Interviewer: What is the target?

Designer: A thioredoxin-like protein, or one domain of it, from a caecilian (Gymnophiona). The site is largely helical, with neighbouring strand and loop residues.

Interviewer: The target sequence is: MVVREITSEEMFHQVLMMSYGTPVIAIFKASWCGACNSIIPYFHDLSNQFNGFLFLEIDVNKVQVLFDSFGIGLYPTFILFKGGYKRSEFNGADPSRLQAEIENLNNY

The starting binder, a nanobody, is: EVQLVESGGGLVQAGGSLRLSCAASGSISGFREMGWYRQAPGKQRVVVASISGSGSTTYSNSVKGRFTISRDNAKNTVYLQMNSLKPEDTAVYYCWLINKQYNVYWGQGTQVTVSS

The two are predicted to dock like this:
């Protein structure tokens, strides 16, 4: 299992700084969100398939400041980073969309 | 785009001091965090110290009490004052910056060598 839970804004900053071009896939979620809970097992499956990528879980009840900073109002929201830059942002519990966006991240 | 230029590295005897500088230039409208990490040959990268846009600082346990990170409010520059240097502090020291859009920039590094 290669999914990492983000517990602070400082931890998130360090993960981004240490990534050095390693693709980073973050799910912004809430424990009460049914759509989030439905896709999270698949998110974990993808982390095993793309084990060279960093998969992050960010819970609104634990790290609200990141949701505010990114303007997250829909759950789940996915934000993808590579090479120090945000490359993609989308929302909704769509497994096919998630996999396609992760595969596309390799093109950066 | 943001460019980071480190300076101040060099050779120093154990117990000595060095001051590193990291000057940020380019399209800067503020930053969320700037900091220093180091990497010794054959070792993993280690975060040393960071400072937020609001001035809050964080240090690794191995450098607390010996190193101080600071910023120059009139310049887009951060400093790392390194006192009581030990041979195990020998590494290439790199600066980083995270801007308001969460873009990350890395410097080219400056060598610090601490002789016994």
């Amino acid at each position: 299992m290669v999914v990492r839970e983000i517990t602070s804004e400082e931890m998130f900053h360090q993960v981004l700084m240490m990534s050095y071009g390693t693709p980073v896939i973050a799910i912004f979620k809430a424990s009460w969100c049914g759509a989030c809970n439905s896709i999270i097992p698949y998110f974990h499956d993808l982390s095993n398939q793309f084990n060279g990528f960093l998969f992050l879980e960010i819970d609104v009840n634990k790290v609200q400041v990141l949701f505010d900073s990114f303007g997250i109002g829909l759950y789940p929201t996915f934000i993808l980073f590579k090479g120090g830059y945000k490359r993609s942002e989308f929302n909704g519990a769509d497994p096919s969309r998630l996999q396609a966006e992760i595969e596309n991240l390799n093109n950066y | 785009e943001v460019q980071l230029v480190e300076s101040g590295g060099g050779l120093v005897q154990a117990g000595g001091s060095l001051r590193l500088s990291c000057a940020a230039s380019g399209s800067i409208s503020g930053f969320r965090e700037m900091g220093w990490y180091r990497q010794a040959p054959g070792k993993q990268r280690v975060v040393v110290a960071s400072i937020s846009g609001s001035g809050s600082t964080t240090y690794s346990n191995s450098v607390k009490g010996r190193f101080t990170i600071s910023r120059d409010n009139a310049k887009n520059t951060v400093y790392l004052q390194m006192n009581s240097l030990k041979p195990e502090d020998t590494a290439v020291y790199y600066c980083w910056l995270i801007n308001k859009q969460y873009n990350v920039y890395w410097g080219q590094g400056t060598q610090v060598t601490v002789s016994s």

Designer: Numbering is sequential along each chain, not by an antibody scheme. All structures and outcomes here are computed, not measured. Each variant is compared with the reference, the best design so far.

Interviewer: Take glutamine in place of the binder's Glu33 in CDR1, and serine in place of Trp96 in CDR3. The originals touch target His13 and Met17, respectively. How would you categorise the pair?

Designer: Affinity-enhancing, by prediction, so it becomes the reference. Gln33 hydrogen-bonds to His13 and reaches Met17, which Ser96 only grazes. Shedding charge or bulk may help, but neither edit is isolated.

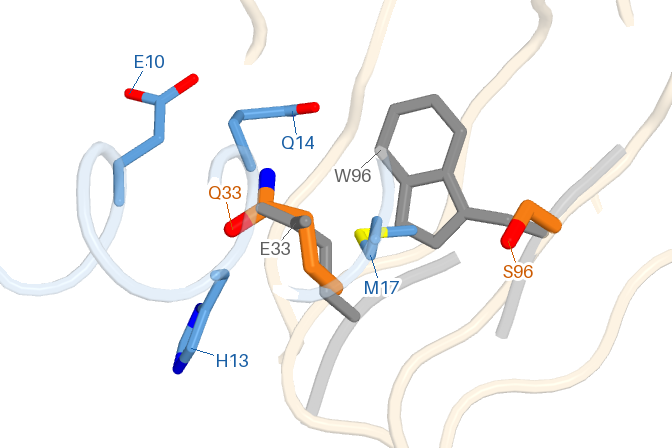
Glutamine in place of Glu33 and serine in place of Trp96 near target His13 and Met17, with old side chains gray, new ones orange and target residues blue. The close-ups each come from a single predicted structure, whose polar contacts are dashed; a bond that most other predictions lack is treated as absent in the text.

Interviewer: Rate arginine in place of that Gln33, which contacts His13 and Met17.

Designer: Most likely beneficial to predicted binding, and carried forward. Arg33 keeps those contacts and reaches target Glu10, whose negative charge plausibly suits it.

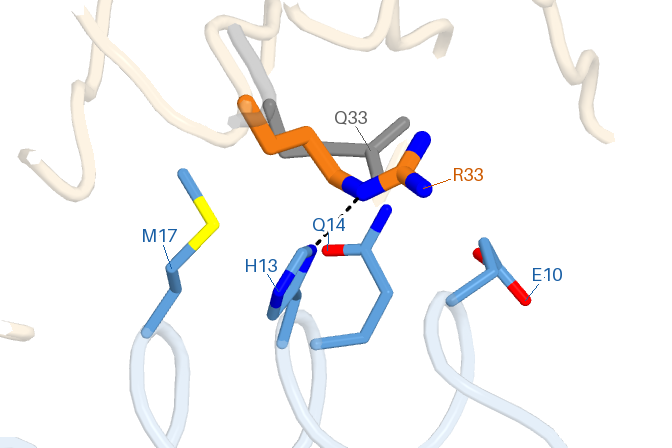
Arginine in place of Gln33, near target Glu10, His13 and Met17.

Interviewer: In CDR3, Gln101 has no lasting contact, while Tyr102 lies against target Phe12, Ser69 and Phe70, hydrogen-bonding to Ser69. Are threonine in place of Gln101 and histidine in place of Tyr102 tolerated?

Designer: No, predicted affinity falls sharply, and no reliable pose emerges. I suspect the lost tyrosine, but the edits come together.

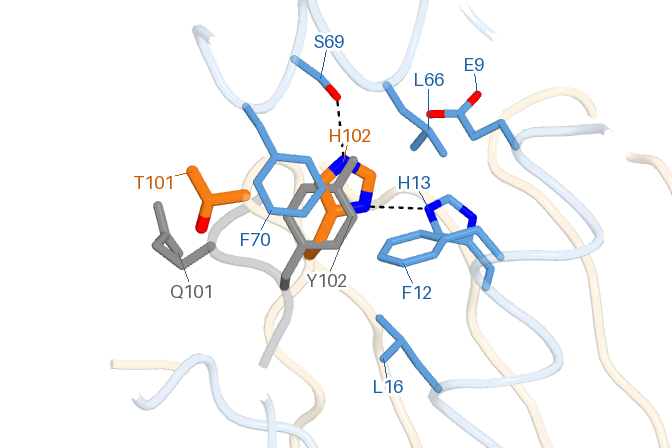
Threonine in place of Gln101 and histidine in place of Tyr102, near target Phe12, Ser69 and Phe70.

Interviewer: With glutamate in place of Arg33, which spans Glu10, His13 and Met17, would the binder lose grip?

Designer: Yes, its modelled grip loosens greatly. Glu33 hydrogen-bonds to target His13 and Gln14 but leaves Glu10, perhaps repelled by the like charge.

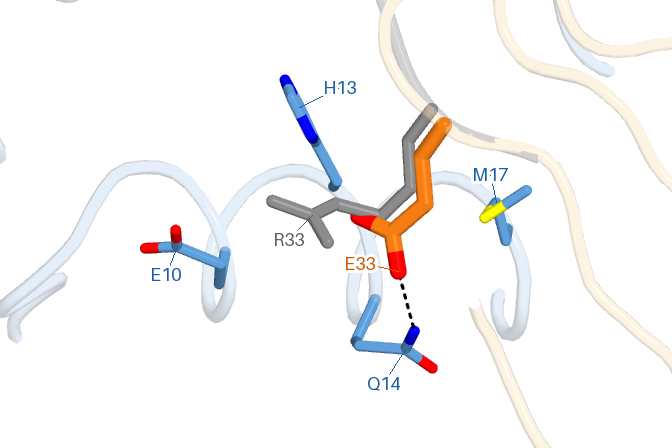
Glutamate in place of Arg33, near target Glu10, His13 and Gln14.

Interviewer: True or false: lysine in place of that same Arg33 costs binding.

Designer: True, much predicted binding is lost. Lys33 forms a salt bridge with Glu10, but the hydrogen bond to His13 goes, as do those from the binder's Tyr37 and Ser50 to Gln14. Positive charge alone seems insufficient; arginine's broad, hydrogen-bonding tip may matter.

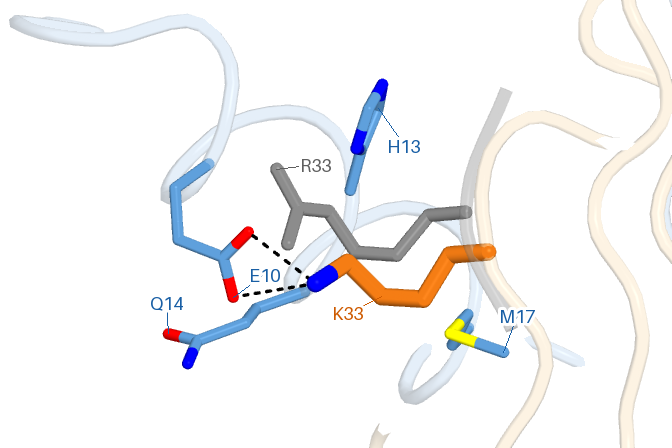
Lysine in place of Arg33, near target Glu10 and His13.

Interviewer: Val104 in CDR3 touches target Met17 and Gly84, with a backbone-to-backbone hydrogen bond to Gly84. Categorise asparagine in place of Val104.

Designer: Strongly affinity-reducing in the prediction, with no dependable pose. A polar amide probably sits poorly against the greasy methionine.

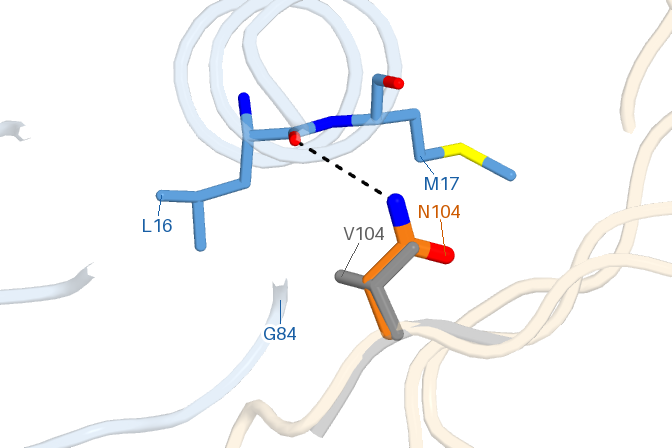
Asparagine in place of Val104, near target Met17 and Gly84.

Interviewer: Rate threonine in place of the binder's Ser96, which only brushes Met17.

Designer: Most likely harmful to predicted binding. Thr96 rests against Met17, but Tyr37 and Ser50 lose their hydrogen bonds to Gln14. The extra methyl may nudge the binder out of position.

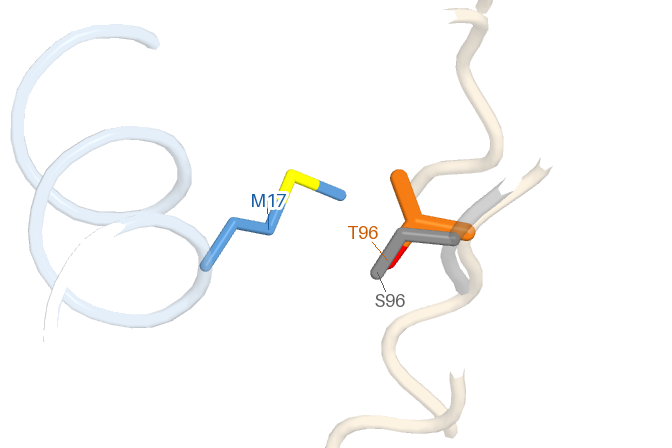
Threonine in place of Ser96, near target Met17.

Interviewer: Is asparagine in place of Tyr102, the binder's contact with Phe12, Ser69 and Phe70, tolerated?

Designer: No, predicted affinity drops steeply and the pose becomes uncertain. This edit stands alone, suggesting that the two phenylalanines need a large ring against them.

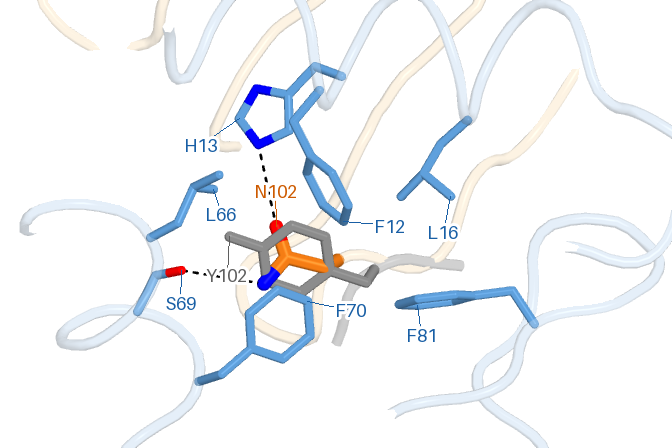
Asparagine in place of Tyr102, near target Phe12, Ser69 and Phe70.

Interviewer: Arg32 in CDR1 leans on target His13. Would glutamine in place of Arg32 weaken the grip?

Designer: No, the modelled grip stays about the same, and the reference stands. Gln32 still touches His13 and adds a hydrogen bond to Ser69, so the charge here looks dispensable.

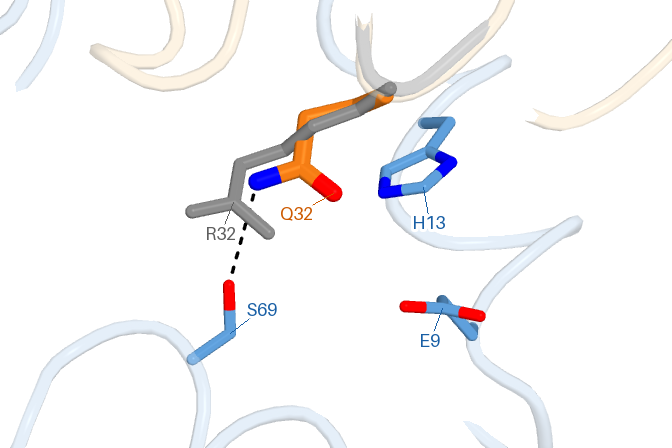
Glutamine in place of Arg32, near target His13 and Ser69.

Interviewer: Ile98 in CDR3 meets target His13, Leu16 and Met17. True or false: leucine in place of Ile98 costs binding.

Designer: False; it gains predicted binding and becomes the reference. Leu98 keeps His13 and Met17 but drops Leu16, so the contacts don't explain the gain. Branching farther from the backbone may simply fit better.

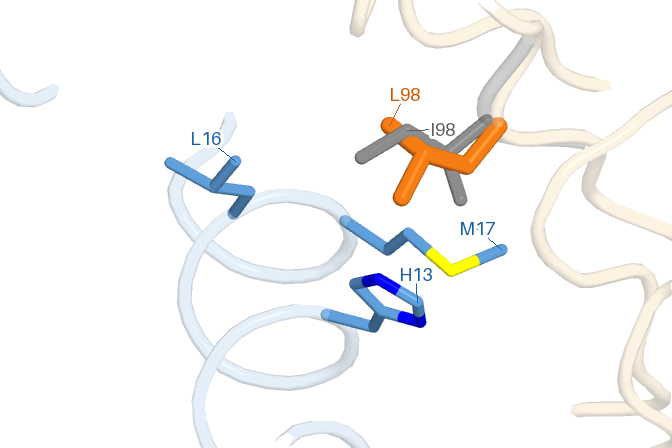
Leucine in place of Ile98, near target His13, Leu16 and Met17.

Interviewer: Categorise histidine in place of Arg33, with tyrosine in place of Leu97. The arginine spans Glu10, His13 and Met17; the CDR3 leucine hardly reaches Met17.

Designer: Predicted to be strongly affinity-reducing. His33 keeps arginine's contacts and adds a hydrogen bond to Gln14, while Tyr97 stays marginal. The contacts offer little explanation, and either edit could be responsible.

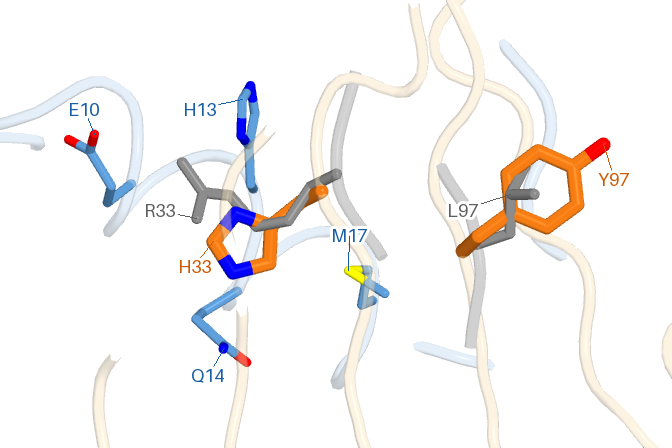
Histidine in place of Arg33 and tyrosine in place of Leu97, near target Glu10, His13, Gln14 and Met17.

Interviewer: Thr58 in CDR2 touches target Glu10, and Tyr105 in CDR3 skims target Tyr85. Rate asparagine in place of Thr58 with aspartate in place of Tyr105.

Designer: Most likely very harmful to predicted binding. Asn58 meets target Gln14 and Met18 instead, Asp105 makes no stable contact, and Arg33 loses Glu10 and its hydrogen bond to His13. The binder appears to shift, though neither edit can be singled out.

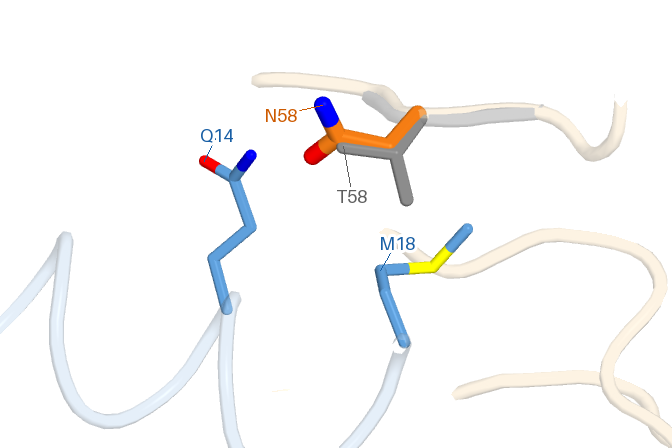
Asparagine in place of Thr58 near target Gln14 and Met18, with the old binder laid onto the new pose.

Interviewer: Is alanine in place of the binder's Leu98, which covers His13 and Met17, tolerated?

Designer: No, much predicted affinity is lost, and no convincing pose remains. A lone methyl probably cannot fill the space that leucine or isoleucine occupies.

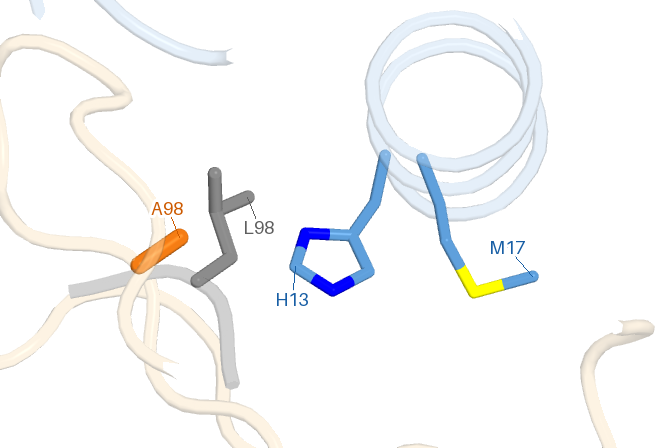
Alanine in place of Leu98, near target His13 and Met17.

Interviewer: Leu97 grazes Met17, and Tyr102 contacts Phe12, Ser69 and Phe70. Would isoleucine in place of Leu97 and arginine in place of Tyr102 loosen the grip?

Designer: Yes, the predicted grip is far weaker, without a trustworthy pose. That fits the other tyrosine replacements, although Ile97 may contribute.

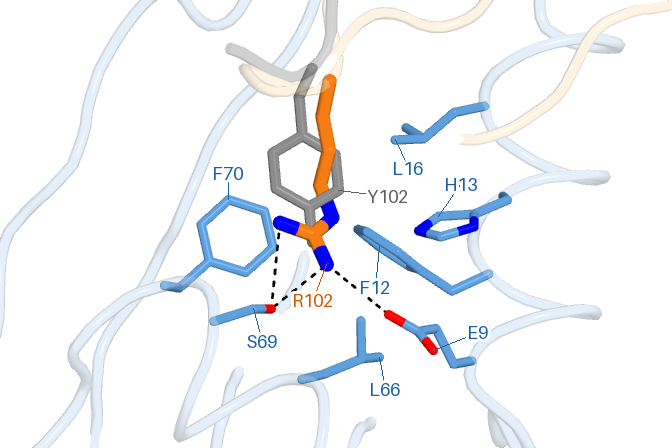
Arginine in place of Tyr102, near target Phe12, Ser69 and Phe70.

Interviewer: Arg33 bridges Glu10, His13 and Met17, and Asn103 in CDR3 touches target Tyr85. True or false: valine in place of Arg33 with tyrosine in place of Asn103 costs binding.

Designer: True, the predicted loss is large. Val33 loses Glu10 and the hydrogen bond to His13, while Tyr103 still meets Tyr85. Valine may be too short, but this pair cannot show that.

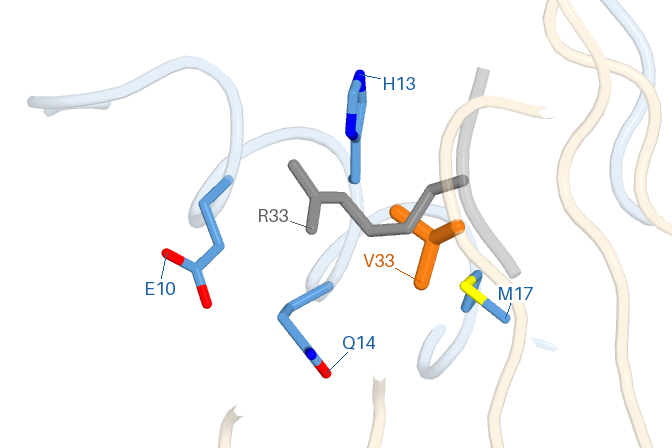
Valine in place of Arg33, near target Glu10, His13 and Met17.

Interviewer: Categorise tyrosine in place of Asn103 alone, at that Tyr85 contact.

Designer: Strongly affinity-reducing, as computed, so the preceding loss need not come from valine. Tyr103 touches both Tyr85 and target Lys86, and the contacts leave the drop unexplained.

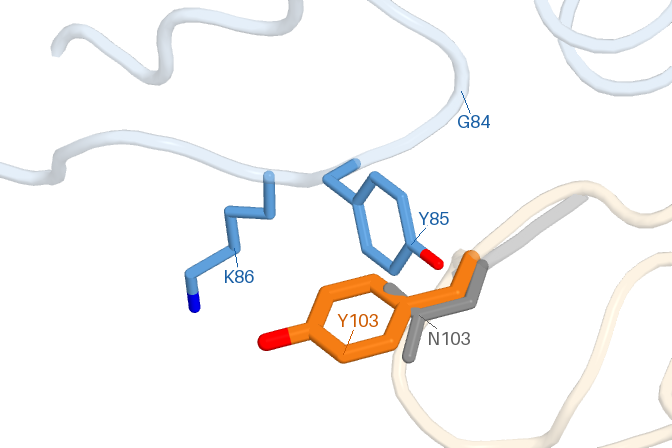
Tyrosine in place of Asn103, near target Tyr85 and Lys86.

Interviewer: Which design is best overall?

Designer: The one carrying Arg33, Ser96 and Leu98, predicted to bind far better than the start, with a confidently modelled interface: EVQLVESGGGLVQAGGSLRLSCAASGSISGFRRMGWYRQAPGKQRVVVASISGSGSTTYSNSVKGRFTISRDNAKNTVYLQMNSLKPEDTAVYYCSLLNKQYNVYWGQGTQVTVSS

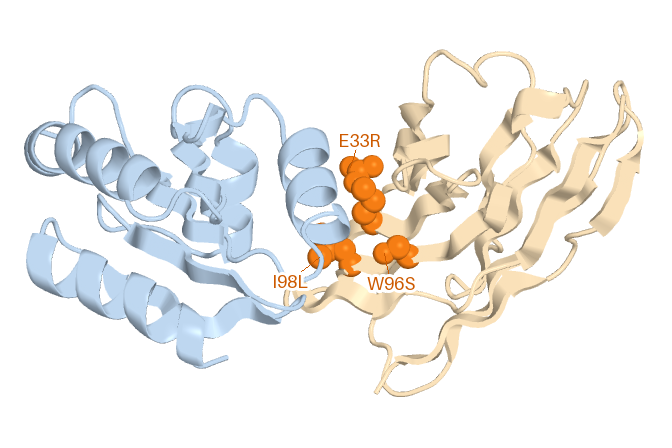
The final complex, with target pale blue, binder pale orange and side chains that differ from the start as orange spheres.

Interviewer: What does this target want from a binder?

Designer: The predictions favor arginine at binder position 33, spanning target Glu10, His13 and Met17. They favor hydrophobic leucine at 98 and valine at 104 against Met17, and tyrosine at 102 against Phe12, Ser69 and Phe70. Serine beats threonine at 96, perhaps by preserving the hydrogen bonds from Tyr37 and Ser50 to Gln14. Position 32 accepts arginine or glutamine. They argue against glutamate or lysine at 33, alanine at 98, asparagine at 102 or 104, and tyrosine in place of Asn103.